# How to hold on to a catfish CARD: a minibinder, one substitution at a time

## The target and its site

The target is caspase recruitment domain-containing protein 8 (isoform X5) from the catfish *Silurus asotus*. CARD domains are small helical modules best known for pairing with one another in inflammatory and cell-death signalling.

Target sequence: MFIYLSAADFVDKHRDILIQKVSSVMEIADGLLSKEMINDELYSTIRAAATSPEKMRILYTNCLTFRAVKEEYYTILKKKNPHLVDKLENGSSNA

The site is a compact patch. Leu33, Ser34, Lys35 and Asp40 sit in helices, with Glu36 to Asn39 in the loop between them. Thr65 and Phe66 form a second loop, leading into a helix with Arg67, Ala68 and Val69. The patch therefore offers charge of both signs, an exposed aromatic ring and some greasy surface.

The binder is a 63-residue minibinder that meets this patch with its second and third helices.

Starting binder sequence: SIEELKRIIDILDEARLRVFRRLLAEAMQRAAGRLSENLAEIIAYINGRLEELEEEEAARAAQ

Structure prediction before any mutation:
Amino acid sequence: MFIYLSAADFVDKHRDILIQKVSSVMEIADGLLSKEMINDELYSTIRAAATSPEKMRILYTNCLTFRAVKEEYYTILKKKNPHLVDKLENGSSNA
Amino acid sequence: SIEELKRIIDILDEARLRVFRRLLAEAMQRAAGRLSENLAEIIAYINGRLEELEEEEAARAAQ
């Protein structure tokens, strides 16, 4: 499949894999906070969660409701987890 | 309109963009629905402009 997904469609499509594989959740939250895409209350809620998958579920449930925030999340993912993003974009899907 | 705001954002300097972004982020905390979605879009546009200005400054400093 060579059709490029939008950033928002990509992060929605790969929700389950990203929840399980991304360990740099606080780096992502730092980036969103610094760009004013999430507030301090939500940042603190993410930080308080015990595991990376729990932090990621909070991110998806509470932060990634708007297209603009999904696009920024993708940008940070690409910077912080480039190999995972490249793998998923290049059709290493098990579908 | 969002497009009118983007035109204003295109001419603001970095300091003004950061103040405006903070004000929009505070408004987004209080907003709901489509208003908060529109505010997120405008904040993202400001973030893009800030990145462009940082890249321009870095390029100039490297000369």
């Amino acid at each position: 499949m060579f059709i490029y997904l939008s950033a928002a469609d990509f992060v929605d499509k790969h929700r389950d894999i990203l929840i399980q594989k991304v360990s740099s959740v606080m780096e992502i939250a730092d980036g969103l906070l610094s760009k004013e895409m999430i507030n301090d209350e939500l940042y603190s809620t993410i930080r308080a969660a015990a595991t990376s998958p729990e932090k990621m579920r909070i991110l998806y449930t509470n932060c990634l409701t708007f297209r603009a925030v999904k696009e920024e999340y993708y940008t940070i993912l690409k910077k912080k987890n480039p190999h995972l993003v490249d793998k998923l974009e290049n059709g290493s899907s098990n579908a | 309109s969002i497009e009118e705001l983007k035109r204003i954002i295109d001419i603001l300097d970095e300091a003004r963009l950061r103040v405006f972004r903070r004000l929009l982020a505070e408004a987004m905390q209080r907003a709901a629905g489509r208003l908060s979605e529109n505010l997120a879009e405008i904040i993202a546009y400001i973030n893009g402009r800030l990145e462009e200005l940082e890249e321009e400054e870095a390029a100039r400093a490297a000369q």

On helix 2 of the binder, Arg21, Arg22, Ala25 and Gln29 run along the target's Lys35 to Asn39 stretch. On helix 3, Ser36, Glu37 and Ala40 sit against target Phe66, while Ile43 and Asn47 reach Glu36, Met37 and Lys35.

The structures are computed, and so is every outcome, read from how favourably a structure prediction model judges the interface; nothing here has been measured. Each candidate is compared with the reference, meaning the best design so far, and replaces it only if predicted to be better.

## Around Phe66 and Glu36

Say we engineered S36A into the binder. Gain, loss, or no real change in binding? A gain, by prediction, and the candidate becomes the new reference. Residue 36 is on helix 3, against the target's Phe66, and both serine and alanine make that contact. Alanine lacks serine's polar hydroxyl, which probably suits an aromatic neighbour better.

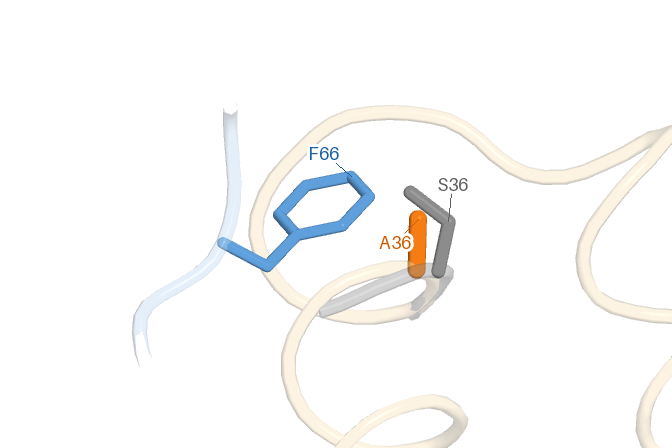
S36A beside the target's Phe66, with the old side chain in gray, the new one in orange and the target in blue. The close-ups each come from a single predicted structure, whose polar contacts are dashed; the discussion ignores those that don't recur across predictions.

Hey, A25L together with E51P: good idea or bad idea for binding? Neither, really; predicted binding holds steady, and the reference stays. On helix 2, Ala25 touches only target Glu36, whereas Leu25 spreads over Glu36, Met37, Ile38 and Asn39. On helix 3, Glu51 lies close to target Lys35, and Pro51 loses that contact. The extra leucine contact may be offset by the lost acid, but the pair can't tell us.

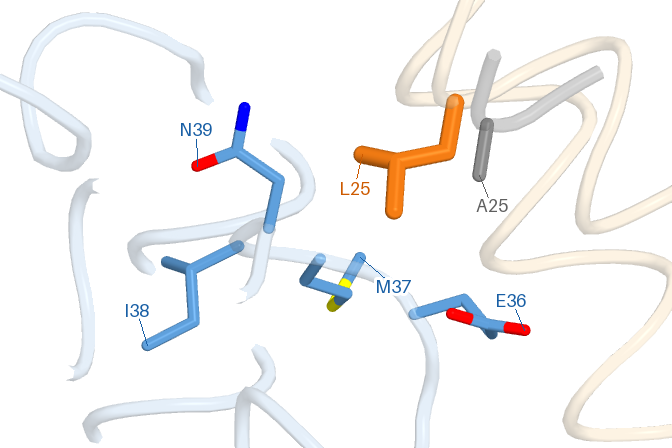
A25L, with the target's Glu36, Met37, Ile38 and Asn39.

Is binding to the target diminished in the E37Y variant? Yes, and by a wide margin in the model, so the reference stays. Glu37, on helix 3, rests against target Phe66. Tyr37 leans on target Arg67 instead. Tyrosine is bulkier and has no negative charge to offer near that arginine, a likely reason for the drop.

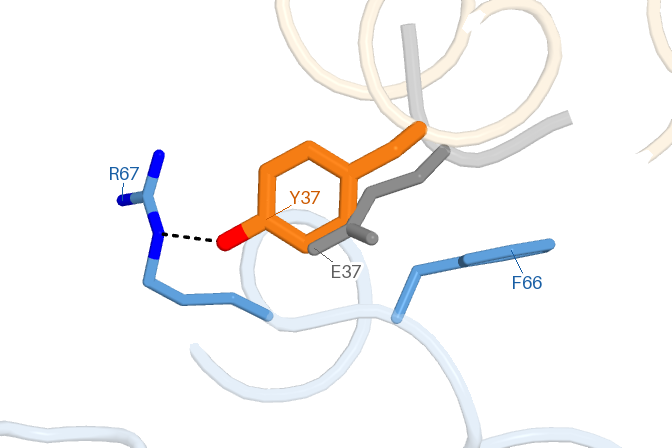
E37Y, with the target's Phe66 and Arg67.

Is the R22E variant predicted to strengthen or weaken binding to the target? To weaken it, severely, and it is not kept. Arg22, on helix 2, forms a salt bridge with target Glu36. Glu22 has only a glancing contact with the same residue. Two negative charges now face each other, so repulsion probably replaces attraction.

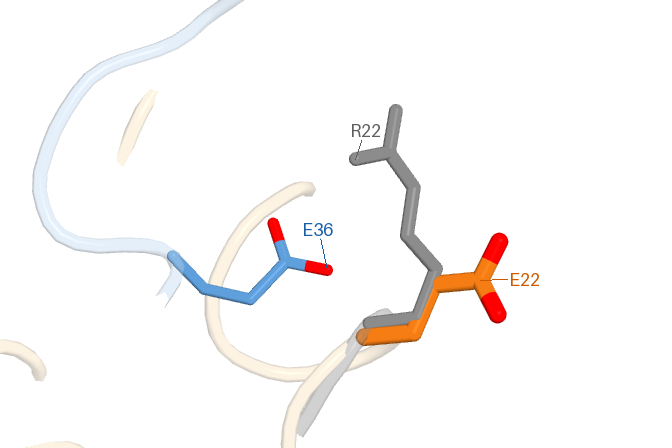
R22E, facing the target's Glu36.

How is the thermodynamic favourability of binding affected by M28F? It is predicted to go up, and this candidate becomes the reference. Met28, on helix 2, only grazes target Glu36 and Met37. Phe28 settles against target Phe66 instead, while the binder's Ala40 gives up its own contact there. An aromatic side chain is a natural partner for another, which probably outweighs that loss.

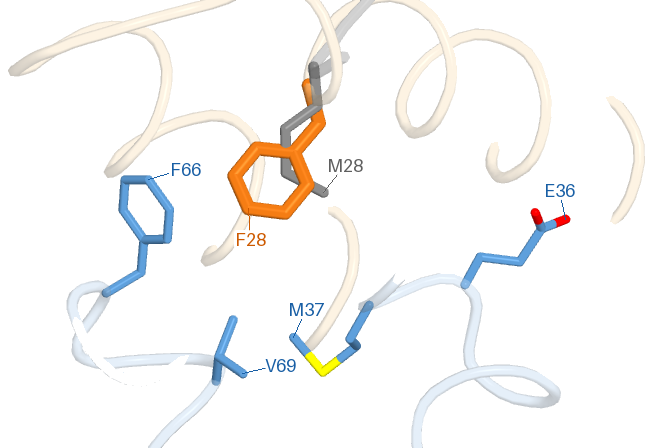
M28F, with the target's Glu36, Met37, Phe66 and Val69.

## Along Lys35 and Glu36

Does R21Q combined with A36F confer improved recognition of the target? No, recognition is predicted to worsen greatly, and the reference stands. In the reference, Arg21 on helix 2 contacts target Glu36 and forms a salt bridge with it, while Ala36 on helix 3 lies against target Phe66. For the variant, the model settles on no reliable arrangement, so there are no new contacts to read. Glutamine gives up the positive charge and phenylalanine is far larger than alanine; either could be to blame.

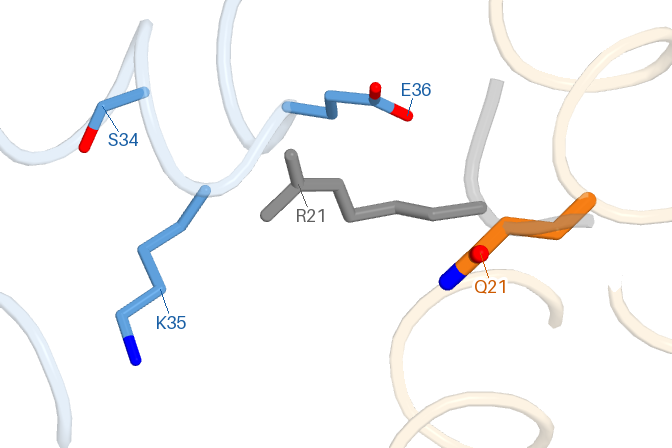
R21Q, with the target's Ser34, Lys35 and Glu36.

Say we engineered N47W into the binder. Gain, loss, or no real change in binding? A heavy predicted loss, so it is dropped. Asn47, on helix 3, hydrogen-bonds to the backbone of target Lys35 and lies against that residue. With Trp47 the modelled placement is no longer trustworthy. Tryptophan is much larger and lacks the amide, so it probably can't stand in for asparagine here.

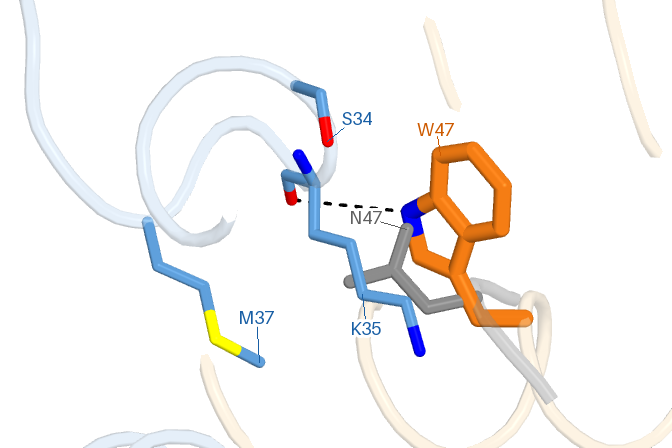
N47W, with the target's Ser34, Lys35 and Met37.

Hey, R22K plus E41P: good idea or bad idea for binding? A bad idea, according to the model; binding drops sharply and the reference is unchanged. Lys22 keeps the salt bridge to target Glu36. On helix 3, Glu41 only skims target Ala68, and Pro41 sits more firmly against it. The binder's Arg21, however, loses its salt bridge with Glu36. Proline tends to disrupt helices, which makes E41P a reasonable suspect, though the two substitutions were not separated.

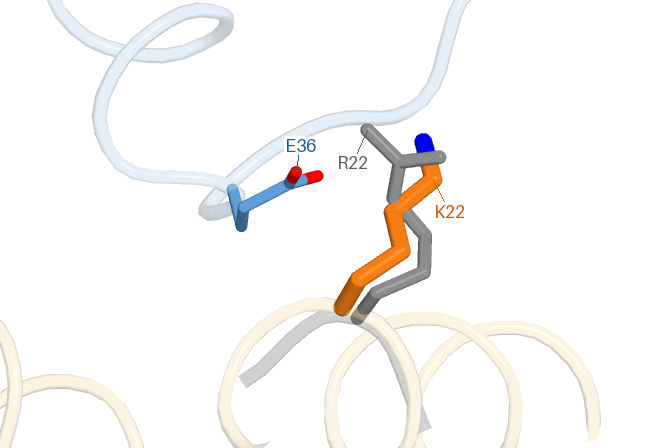
R22K, with the target's Glu36.

## Back to the aromatic patch

Is binding to the target diminished in the F28R variant? Yes, strongly, by prediction, and the reference keeps phenylalanine. Phe28 lies against target Phe66. Arg28 turns to a hydrogen bond with the backbone of target Met37. The binder's Ile43 gains contact with target Glu36, but Arg21 loses its salt bridge to that same residue. The new polar contact apparently doesn't make up for the missing aromatic one.

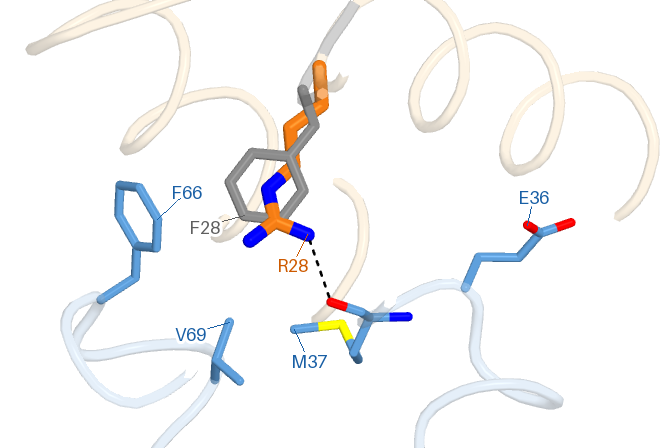
F28R, with the target's Glu36, Met37, Phe66 and Val69.

Is the A36H variant predicted to strengthen or weaken binding to the target? To weaken it, by a large amount, so alanine stays. Ala36 sits on helix 3 against target Phe66, and with His36 the model no longer commits to a binding arrangement. Histidine is both larger and more polar than alanine, and this small contact probably tolerates neither well.

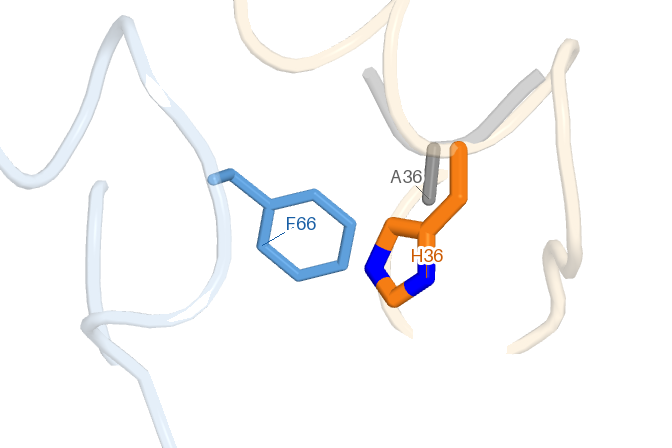
A36H, beside the target's Phe66.

How is the thermodynamic favourability of binding affected by R21N with F28I? It is predicted to go down, steeply, and the reference is retained. Arg21 supplies a salt bridge to target Glu36, and Phe28 supplies the contact with target Phe66. No dependable modelled interface remains to show what replaces them. Asparagine has no charge and isoleucine no aromatic ring, so both lost features may matter, in shares that can't be assigned.

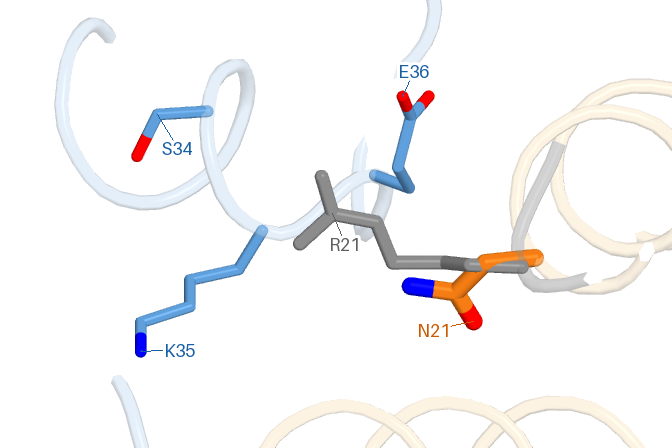
R21N, with the target's Ser34, Lys35 and Glu36.

Does I46L confer improved recognition of the target? No; predicted recognition is essentially unaffected, and the reference stays. Residue 46 is on helix 3 but has no lasting contact with the target, before or after. Leucine and isoleucine are also the same size and equally greasy, so little change is unsurprising.

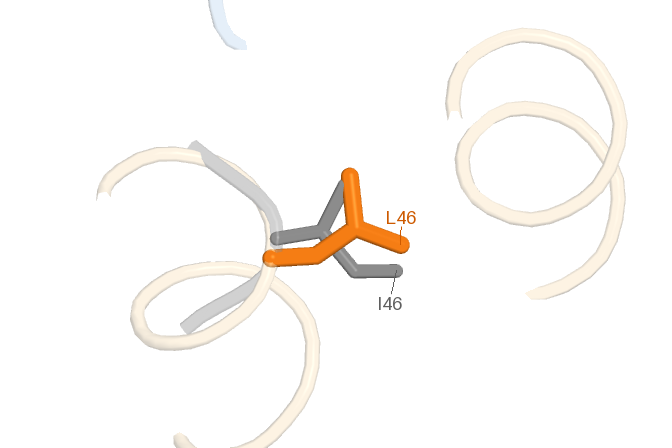
I46L, at a position with no target residue close enough to draw.

## From Lys35 to Asp40

Say we engineered N47Q into the binder. Gain, loss, or no real change in binding? Loss, and a large one in the model, so asparagine stays. Asn47 hydrogen-bonds to the backbone of target Lys35; with Gln47 the interface can no longer be modelled reliably. Glutamine carries the same amide on a longer side chain, so length probably matters here as well as chemistry.

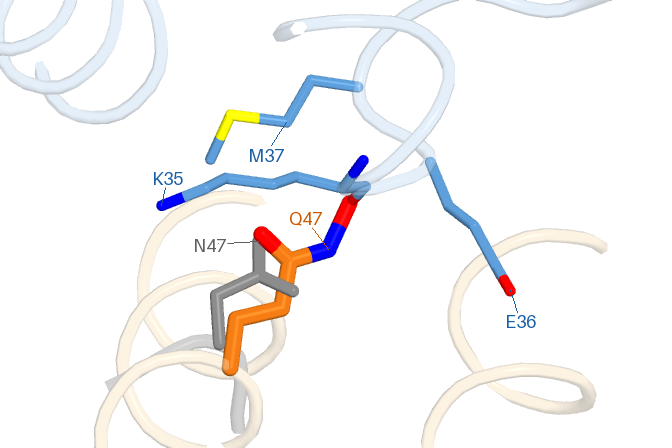
N47Q, with the target's Lys35, Glu36 and Met37.

Hey, A25R along with E51D: good idea or bad idea for binding? A good idea, by prediction; affinity rises, and this becomes the reference. Ala25 touches only target Glu36. Arg25 forms salt bridges with target Glu36 and Asp40, hydrogen-bonds to the backbone of Ile38 and reaches Asn39. Asp51 keeps the salt bridge that Glu51 makes with target Lys35. Nearby, the binder's Gln29 gains a hydrogen bond to target Asn39, while Arg21 loses its salt bridge to Glu36. A positive charge between two acids likely helps, though the pair was not split.

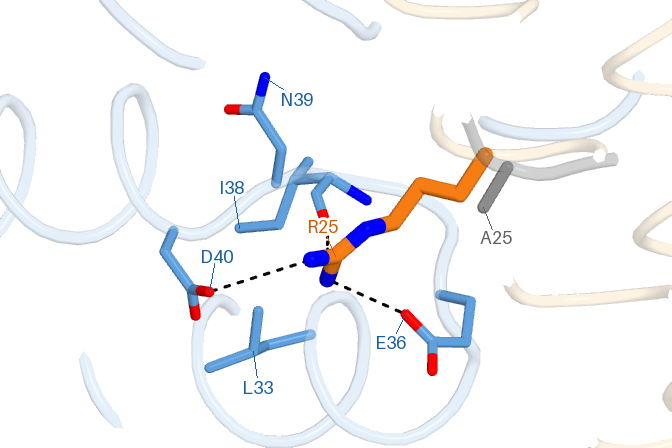
A25R, with the target's Leu33, Glu36, Ile38, Asn39 and Asp40.

Is binding to the target diminished in the variant with E37K and N47D? Yes, greatly so in the prediction, and the reference holds. Glu37 lies against target Phe66 and hydrogen-bonds to the backbone of target Arg67, while Asn47 does the same for the backbone of Lys35. Neither set of contacts can be traced in the variant, whose placement is uncertain. Lys37 would bring positive charge close to Arg67, a plausible problem, but the share due to N47D is unknown.

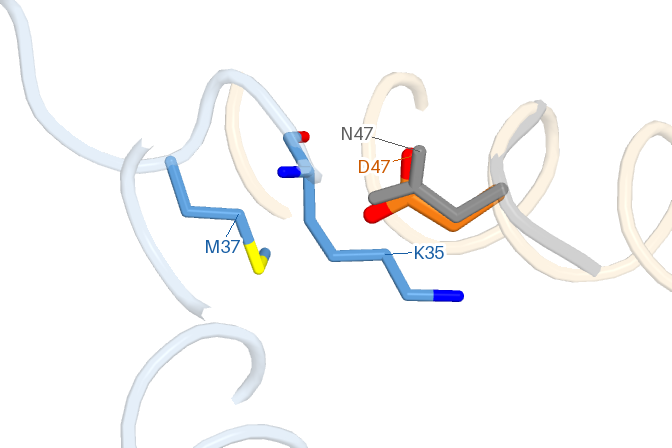
N47D, laid onto the earlier design's pose, with the target's Lys35 and Met37.

Is the I43L variant predicted to strengthen or weaken binding to the target? To weaken it, clearly though not drastically, so isoleucine remains. Ile43, on helix 3, sits against target Met37. Leu43 makes only slight contact with Met37 and Glu36, and the binder's Glu37 loses its hydrogen bond to the Arg67 backbone. The two side chains are equal in size and greasiness, so the difference probably lies in their shape.

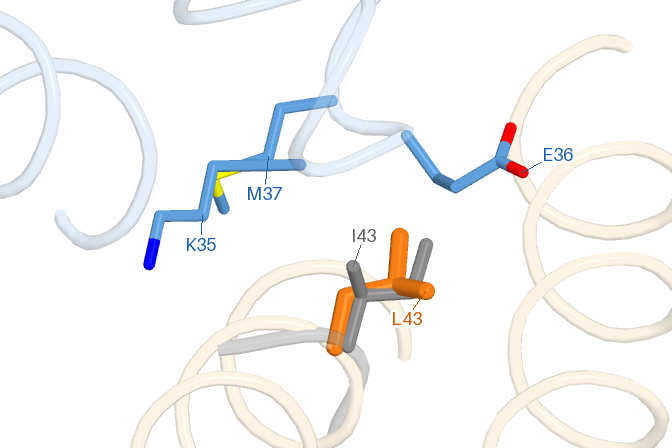
I43L, with the target's Lys35, Glu36 and Met37.

How is the thermodynamic favourability of binding affected by R25H? It is predicted to go down, by a lot, and the reference keeps arginine. His25 still touches target Glu36, Ile38 and Asn39, and hydrogen-bonds to the backbone of Glu36. What disappears is the pair of salt bridges to Glu36 and Asp40, along with Glu37's hydrogen bond to the Arg67 backbone. Histidine is shorter and often uncharged, so it is probably a poor substitute between two acids.

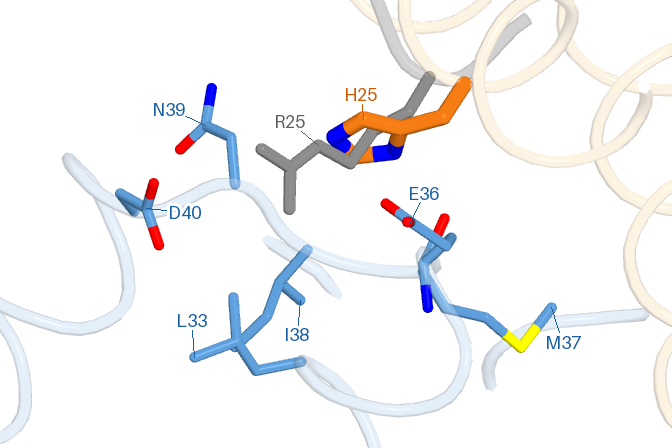
R25H, with the target's Leu33, Glu36, Met37, Ile38, Asn39 and Asp40.

## Met37 and Arg67

Does I43D confer improved recognition of the target? No, recognition is predicted to worsen severely, and the candidate is set aside. Ile43 offers a greasy surface to target Met37. Asp43 leaves the model without a credible interface. A charged group facing a greasy methionine is a likely mismatch.

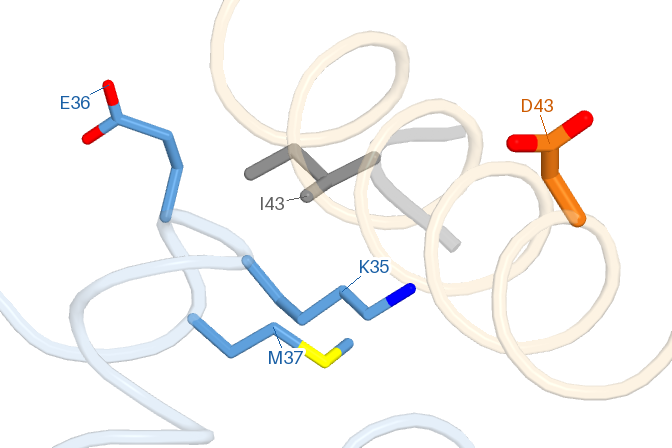
I43D, laid onto the earlier design's pose, with the target's Lys35, Glu36 and Met37.

Say we engineered R22M and E37D into the binder. Gain, loss, or no real change in binding? A large loss, by prediction, and the reference is unchanged. Arg22 forms a salt bridge with target Glu36; Glu37 contacts target Phe66 and the Arg67 backbone. The variant's modelled position is too unsure to show what survives. Methionine has no charge, and aspartate is shorter than glutamate, so either change could be costly.

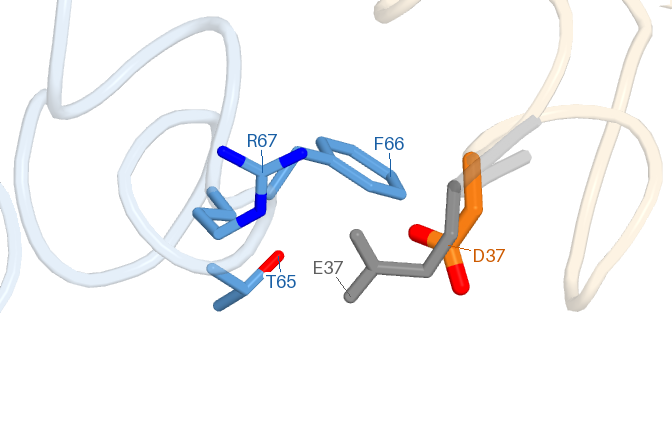
E37D, with the target's Thr65, Phe66 and Arg67.

The best design overall is therefore the reference set by A25R and E51D, which also carries S36A and M28F. It is predicted to be far better than the starting binder, with a confidently modelled interface.

Final binder sequence: SIEELKRIIDILDEARLRVFRRLLREAFQRAAGRLAENLAEIIAYINGRLDELEEEEAARAAQ

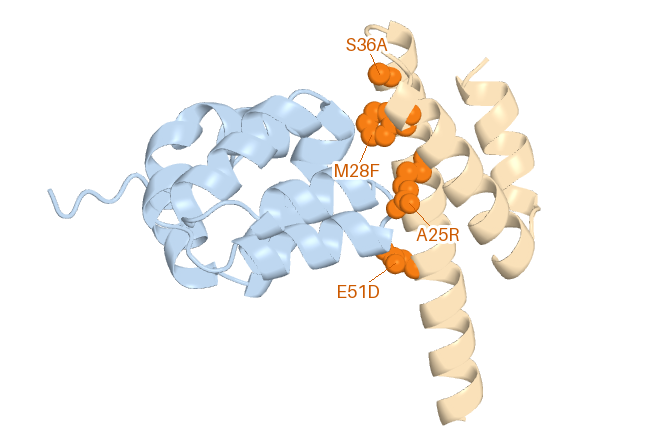
The whole final complex, with the target in pale blue, the binder in pale orange and the side chains that differ from the start as orange spheres.

## What this target wants from a binder

The predictions favor positive charge on helix 2, facing the target's acids. Arginine at 22 pairs with Glu36, and glutamate there is strongly disfavored. Arginine at 25 reaches both Glu36 and Asp40; histidine loses that pairing, and leucine, tried alongside another change, brings no gain. Arginine at 21 also looks useful, but its replacements were only tried in pairs.

Phe66 favors an aromatic partner at 28, where phenylalanine is predicted to beat both methionine and arginine. Position 36, against the same ring, favors something small and nonpolar: alanine over serine, and far over histidine.

The rest of helix 3 looks exacting. Position 43 favors isoleucine against Met37, with leucine worse and aspartate much worse. Position 47 favors asparagine at the Lys35 backbone, since neither a longer amide nor a bulky ring is tolerated. Glutamate suits 37, near Phe66 and Arg67; tyrosine is clearly poor there, while lysine and aspartate failed only in company. An acid at 51 can pair with Lys35, though its own contribution was never isolated.

What to avoid, on these predictions, is negative charge facing Glu36, bulk at 36 or 47, and charge against Met37. Proline within helix 3 earned no gain either time, but always alongside another change. Position 46, away from the target, seems free to vary between isoleucine and leucine.